The starting design is a 65-residue minibinder with three helices, and modelling gives it no settled position on its target, a bacterial DUF4440 domain-containing protein. All structures and binding effects described here are computed, not measured.

Target sequence: MSKQQQDFKTFMKERQQVAAAYVSGDSGPLGRVVAQESPATFMSPGGGVVKGTKEVWSRYQQDAGRFEPGSTTELEVLDMAAGDTVAYWTGIQKAQARMKGEPEPVANKLRVTEVFRREGDSWKLVHRHADPLTEPKH

Starting design: SEDEIDPELYADAYDYLEEYRGNHTEDELRGFYNAVARVRRRGEYGGDIEAILKQGFRELAADEL

Predicted starting complex, target first:
Amino acid sequence: MSKQQQDFKTFMKERQQVAAAYVSGDSGPLGRVVAQESPATFMSPGGGVVKGTKEVWSRYQQDAGRFEPGSTTELEVLDMAAGDTVAYWTGIQKAQARMKGEPEPVANKLRVTEVFRREGDSWKLVHRHADPLTEPKH
Amino acid sequence: SEDEIDPELYADAYDYLEEYRGNHTEDELRGFYNAVARVRRRGEYGGDIEAILKQGFRELAADEL
């Protein structure tokens, strides 16, 4: 395993903690992970696209604000790779999300791919693509 | 057209949010209505409006993850 691959594998432990905070309504940790210099994109499960460093961050902040403490999420990495300046992971995200006003948590499973670029000594999120995990179609 | 609001479905979405979410904004209602409309359009639940609303809420939550 290369030095960059080991570094990104270690970073993915942080990415899981960042996701846990996010689904509990706290986007603060994610604010330290989103791109600062690079363009960003977000392709959400609803089929929309957000493009722009500030626009993507604003969307994440709005979305996090609808979740409540007591939510849980787990990132199951199916594959990951890292070069010197770009890294990705792809896998399954499971969540039990508590939403404001909803008495029961909402369960979701998503197929997720995220791309990171190196900015200084940090991996920064530049792209998230997520959609529902469903049965394969023929 | 798929872009036109269905006033009966919009009222159902409004009532659901009032019952389960309490305070909500117009943007929240519109987002929820859009998710519910997509679920209904797929036809998976027939006329079961409660199931359509619940699935719409699940898909809204997914879109925010």

Each substitution is made in the binder, on the best design so far, called the working design.

Design 1 combines Y16N in helix 1 with R58W in helix 3, where neither original residue has reliable contacts. Is predicted binding weaker or stronger?

Result: Weaker. The binder still has no dependable placement, so contacts cannot explain the loss, and neither substitution can be singled out. The start remains the working design.

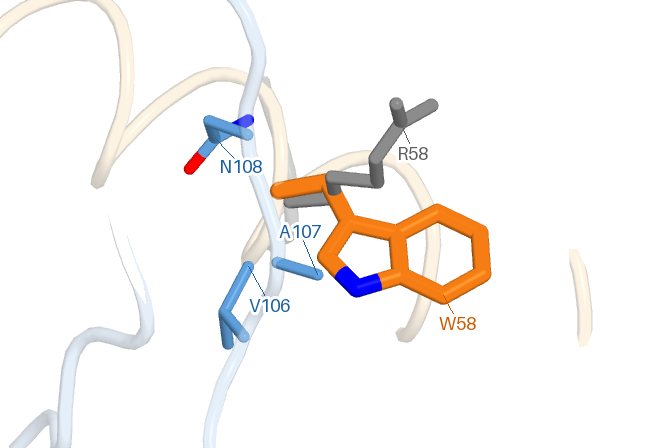
R58W near target V106, A107 and N108, with the old side chain gray, the new one orange and target residues blue. Dashes in these pictures mark polar contacts in a single prediction; some don't hold up in repeat predictions, and the text doesn't count them.

Design 2 makes D63Q in helix 3, where the aspartate's partners are also uncertain. True or false: this is predicted to favor binding.

Result: False; it is expected to disfavor binding. Glutamine removes a negative charge, which may matter, but the placement is too uncertain to show why.

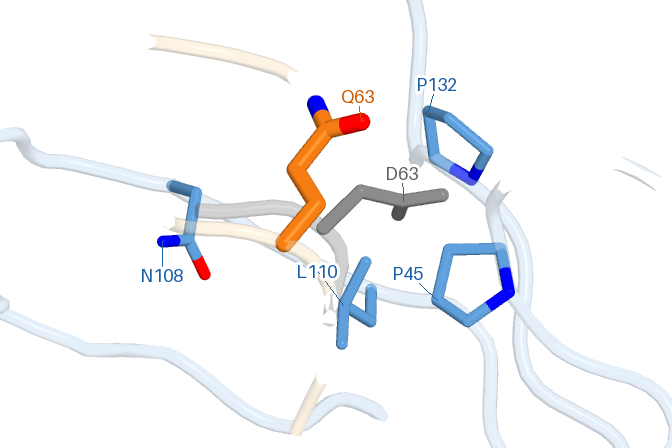
D63Q near target P45, N108, L110 and P132, with the old binder laid onto the new pose.

Design 3 makes G31R in helix 2, replacing a glycine with no assignable contacts. How would you describe the predicted impact on binding?

Result: Positive, most likely. The binder now takes a defined position, with R31 forming a salt bridge to target D63. That pairing may outweigh repulsion from nearby target R59 and R66, and arginine also suits a helix better than glycine. G31R joins the working design.

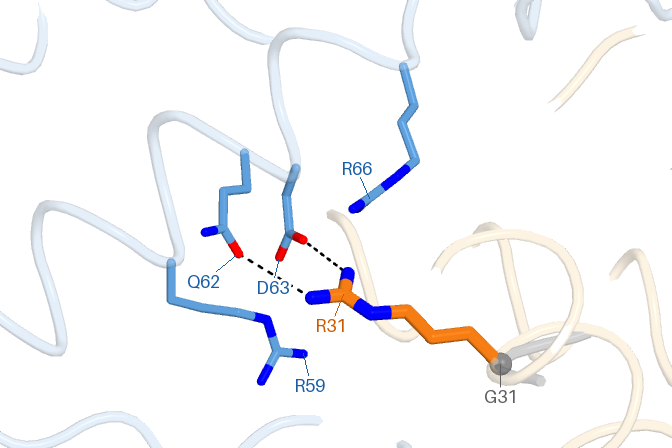
G31R beside target R59, Q62, D63 and R66.

Design 4 makes L65A at the binder's tip. The leucine rests against target F67, A95 and L110, and its backbone hydrogen-bonds to target R128. Does the variant retain, exceed or fall short of the working design's predicted binding?

Result: It falls far short and loses its defined position. Alanine is probably too small to reach across this largely nonpolar patch.

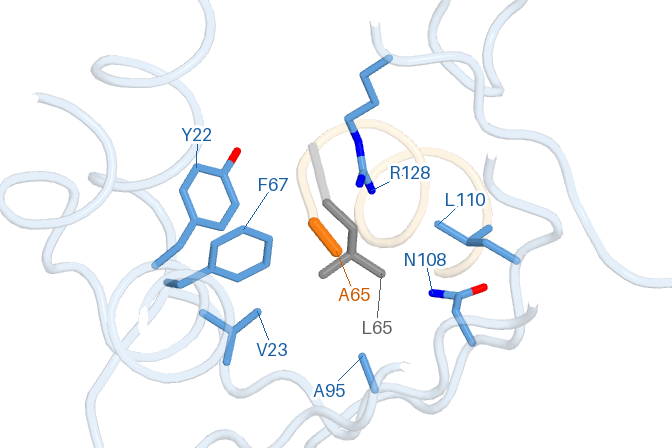
L65A laid onto the earlier design's pose, near target F67, A95, L110 and R128.

Design 5 makes D63H. The binder's aspartate hydrogen-bonds to target S44 and the backbone of target G46, and holds target R59 through a salt bridge and a backbone hydrogen bond. Is predicted binding better, worse or the same?

Result: Far worse, with no reliable placement. Bulkier and lacking the negative charge, histidine probably cannot sustain this polar network.

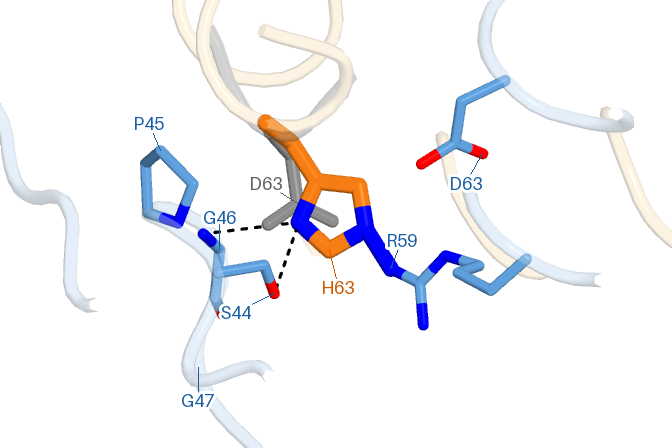
D63H near target S44, G46 and R59.

Design 6 pairs R21W in helix 1 with E64M in helix 3. R21 has no steady partner. E64 lies against target D63, R66 and F67, salt-bridging to R66 but sharing D63's charge, and its backbone hydrogen-bonds to target Y22. Is modelled binding weaker or stronger?

Result: Much stronger. W21 lies against target R66 and K100 and hydrogen-bonds to the K100 backbone, while M64 keeps the packing and the backbone bond. Binder N23 and D27 gain hydrogen bonds to target R66 and Q62, respectively. Added aromatic packing and relief of charge repulsion could both contribute, though their effects cannot be separated. Both substitutions are carried forward.

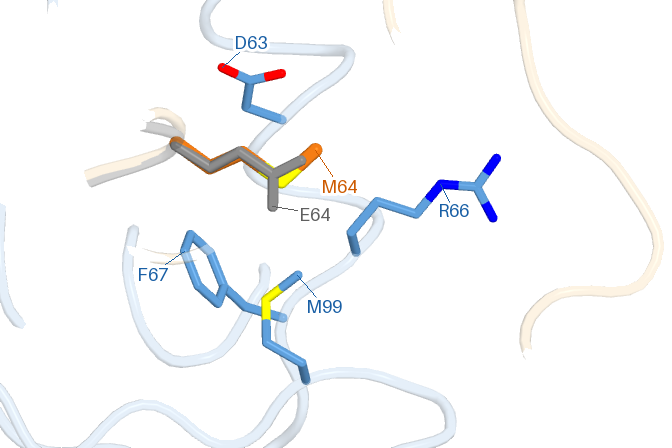
E64M among target D63, R66, F67 and M99.

Design 7 makes N23D, changing the loop asparagine that hydrogen-bonds to target R66. True or false: this is expected to improve on the working design's binding.

Result: False; predicted binding is about unchanged. D23 forms a salt bridge with target R66, apparently an even trade for the hydrogen bond. N23 stays.

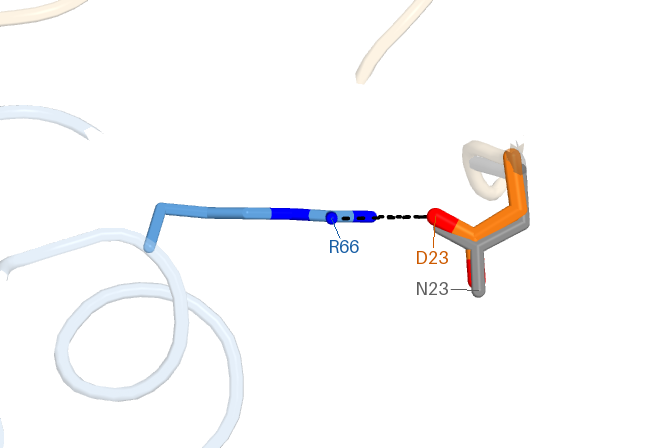
N23D beside target R66.

Design 8 makes E28A in helix 2, where the glutamate leans on target Q62 and salt-bridges to target R66. What impact on binding would you predict?

Result: Negative, most likely. A28 has no lasting contact, and the hydrogen bonds from binder N23 and D27 disappear, although binder R58 gains one to the backbone of target A107. The glutamate plausibly helps organize the polar contacts around it.

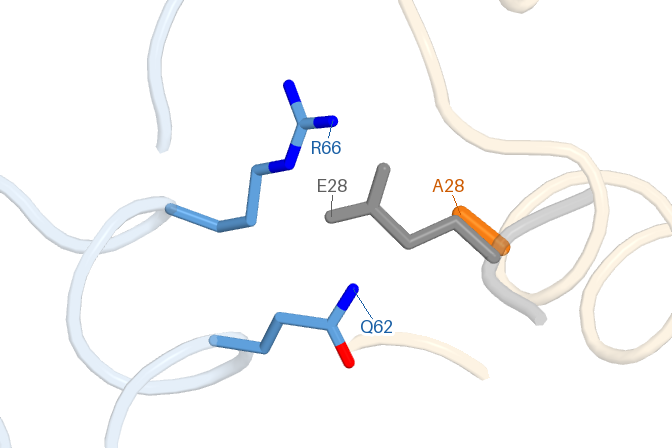
E28A near target Q62 and R66.

Design 9 makes R31E. The arginine salt-bridges to target D63 and lies against target R59 despite their like charges. Determine whether the variant retains, exceeds or falls short of the working design's computed binding.

Result: It falls far short. E31 pairs with target R66 instead, and binder W21, N23 and D27 lose their hydrogen bonds, while binder Y20 and R58 pick up contacts elsewhere. Reversing the charge probably shifts the binder by breaking its link to target D63.

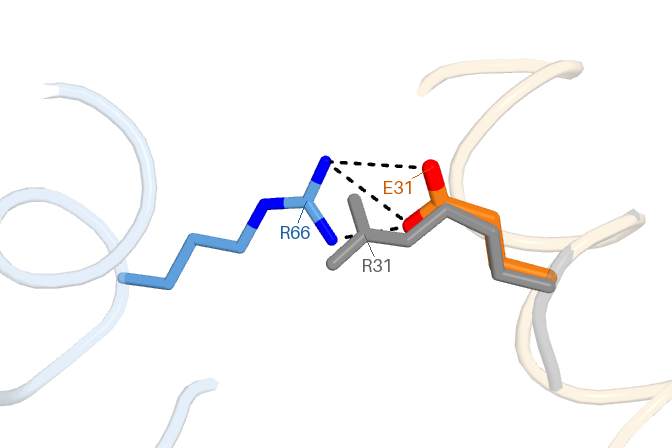
R31E beside target R66, with the old binder laid onto the new pose.

Design 10 makes F57W in helix 3, where the phenylalanine touches target M99 and E102. Is it predicted to bind better, worse or the same?

Result: About the same. W57 keeps the contact with target M99 but not E102, which now hydrogen-bonds to binder Y20. The larger ring seems to offer no net advantage, and F57 stays.

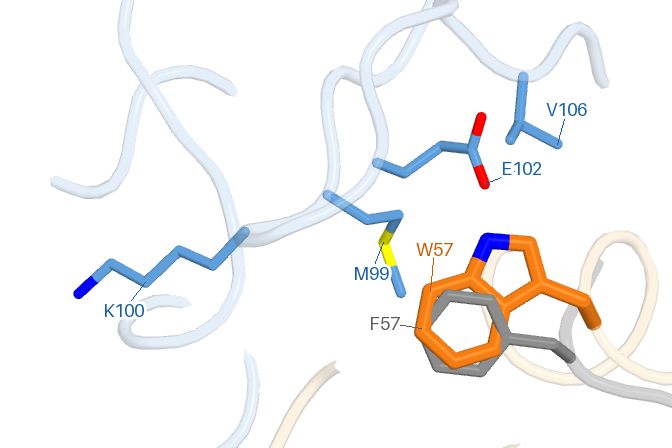
F57W near target M99, K100, E102 and V106.

Design 11 combines D27L in helix 2 with D63H. D27 hydrogen-bonds to target Q62, while binder D63 engages target S44, G46 and R59. Is expected binding weaker or stronger?

Result: Weaker. L27 only grazes target Q62, and H63 rests on target G46 without the aspartate's hydrogen bonds or salt bridge. The loss agrees with design 5, but the effect of D27L alone is unknown.

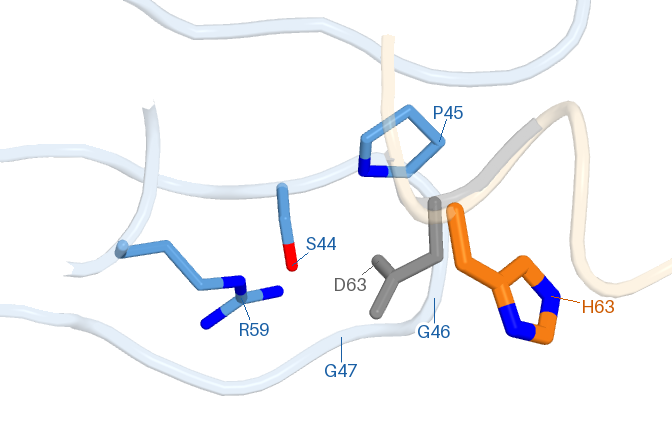
D63H near target S44, P45, G46, G47 and R59.

Design 12 makes L65M. In the working design, the leucine contacts target F67, A95, N108 and L110. True or false: methionine is predicted to favor binding.

Result: False; modelled binding is essentially unaffected. M65 gives up target F67, adds target V23 and Q93, and keeps the other contacts, including the backbone bond to target R128. A flexible side chain of similar size appears to serve equally well. L65 stays.

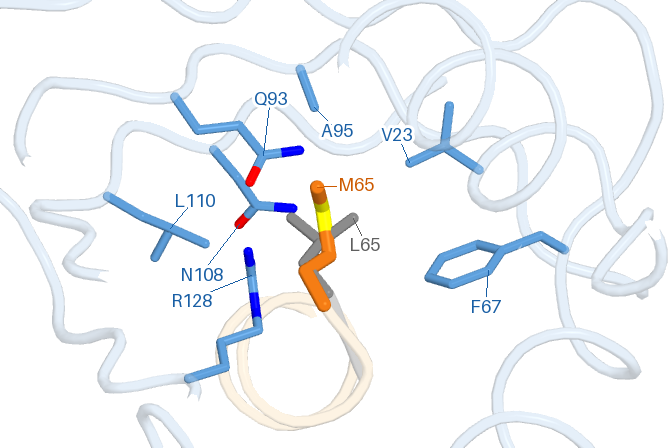
L65M among target V23, F67, Q93, A95, N108 and L110.

Design 13 pairs E28L with L65F. E28 meets target Q62 and R66, and L65 occupies the patch around target A95 and L110. How would you describe the predicted effect on binding?

Result: Negative, most likely. L28 touches target R66 without a salt bridge, and binder D27 loses its bond to target Q62. F65 keeps the leucine's contacts and adds target V23 and A97. Design 8 makes the missing glutamate a plausible cause, though a cost from phenylalanine cannot be excluded.

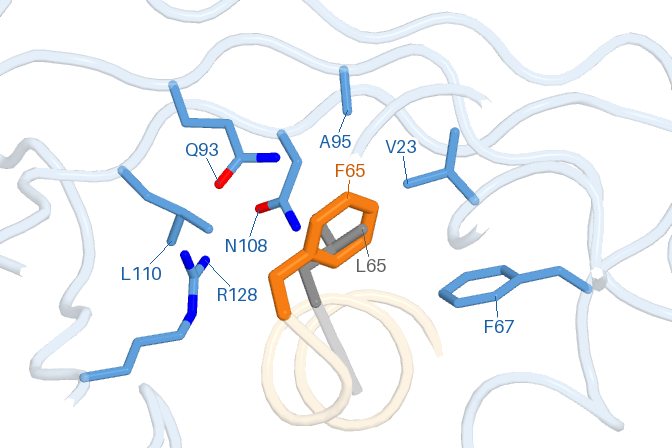
L65F among target V23, F67, A95, N108 and L110.

Design 14 combines N23H with L65N, changing a hydrogen-bond partner of target R66 and the leucine against target F67, A95, N108 and L110. Does it retain, exceed or fall short of the working design's predicted binding?

Result: It roughly retains it. H23 bonds to target R66 through its backbone. N65 hydrogen-bonds to target Q93, still touches target L110 and keeps the backbone bond to target R128. A polar contact may make up for reduced packing, though neither substitution is tested alone. Neither is kept.

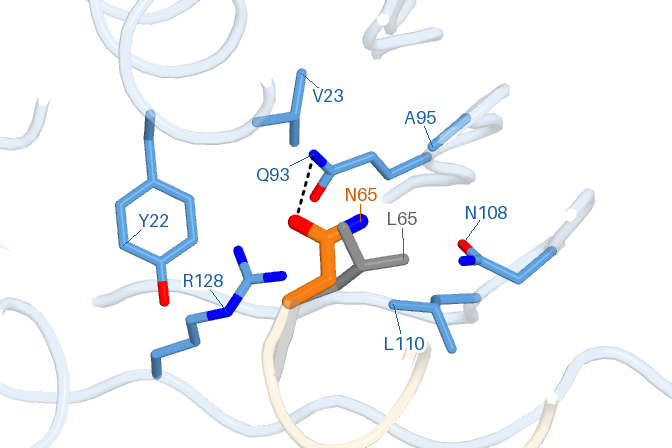
L65N near target Q93, L110 and R128.

Design 15 makes R38G in helix 2, where the arginine hydrogen-bonds to the backbone of target G46. Is computed binding better, worse or the same?

Result: About the same. G38 makes no persistent contact, which suggests that the arginine's bond contributes little. The working design keeps R38.

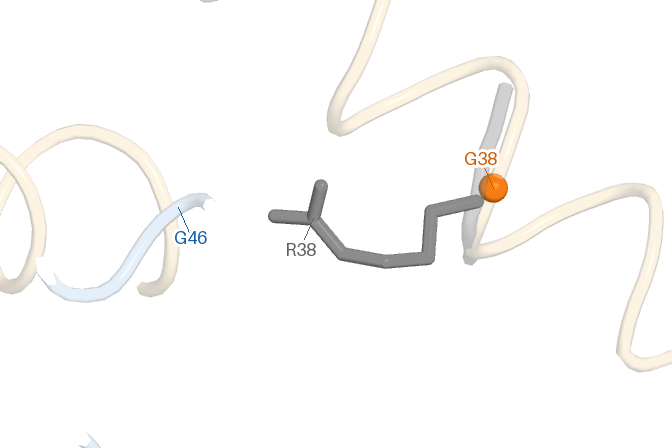
R38G near target G46.

Design 16 makes E28F, replacing the glutamate that touches target Q62 and pairs with target R66. Is predicted binding weaker or stronger?

Result: Weaker. F28 lies against target R66, but the salt bridge is gone, as is binder N23's hydrogen bond. Binder R58 gains bonds to target A107 and N108. Small, branched and aromatic replacements all accompany losses, so position 28 probably needs its charge.

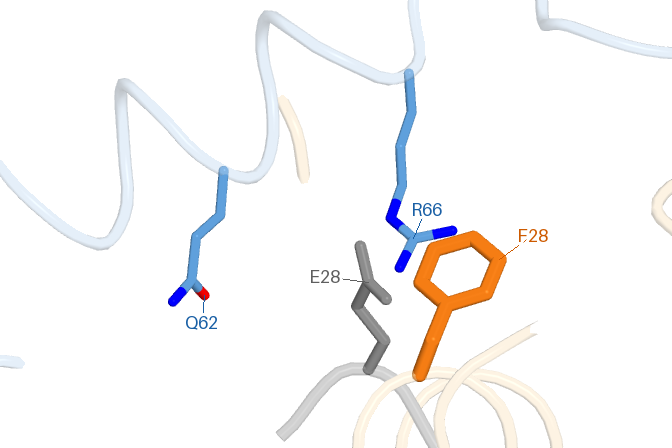
E28F beside target Q62 and R66.

Design 17 makes Y20R in helix 1, where the tyrosine rests on target G101. True or false: this is predicted to favor binding.

Result: True. R20 also rests on target G101, which binder F57 now reaches too, and binder R58 gains packing and a salt bridge with target E102. The benefit may be indirect, through a closer fit of helix 3 against this target loop. Y20R is kept.

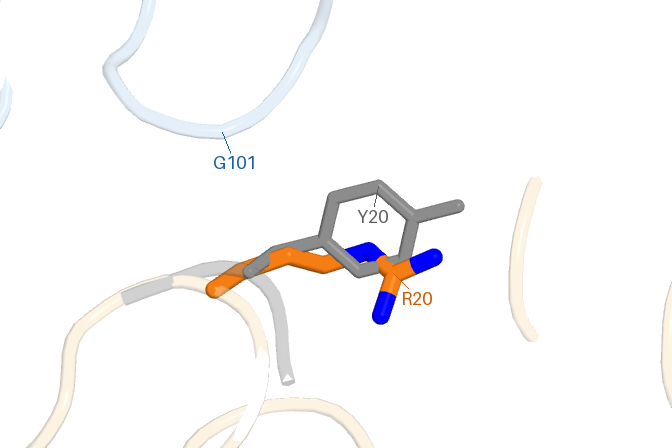
Y20R beside target G101.

The best design overall is design 17, which carries Y20R, R21W, G31R and E64M and is predicted to bind far better than the start.

Final design: SEDEIDPELYADAYDYLEERWGNHTEDELRRFYNAVARVRRRGEYGGDIEAILKQGFRELAADML

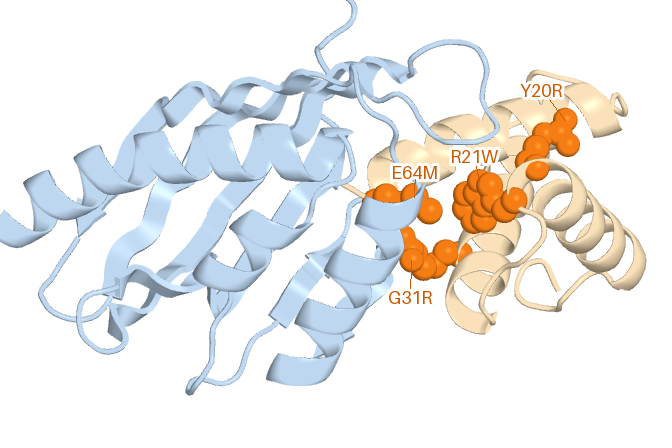
The whole final complex, with the target pale blue, the binder pale orange and side chains that differ from the start as orange spheres.

Against this target, the predictions favor a binder with well-matched charges: R31 facing target D63, E28 facing target R66, and the binder's own D63 joining target S44, G46 and R59. They also favor tryptophan at binder position 21 together with methionine at 64, packed around target R66, F67 and K100. Along the target loop from M99 to E102, they prefer arginine to tyrosine at binder position 20 and accept either phenylalanine or tryptophan at 57. Binder position 65 appears to need enough side chain to reach target L110, as leucine and methionine do, and as asparagine does alongside N23H. Positions 23 and 38 tolerate the changes tried.

The substitutions to avoid, by these predictions, are those that remove the binder's acid at 28 or 63, reverse its charge at 31, or trim 65 to alanine.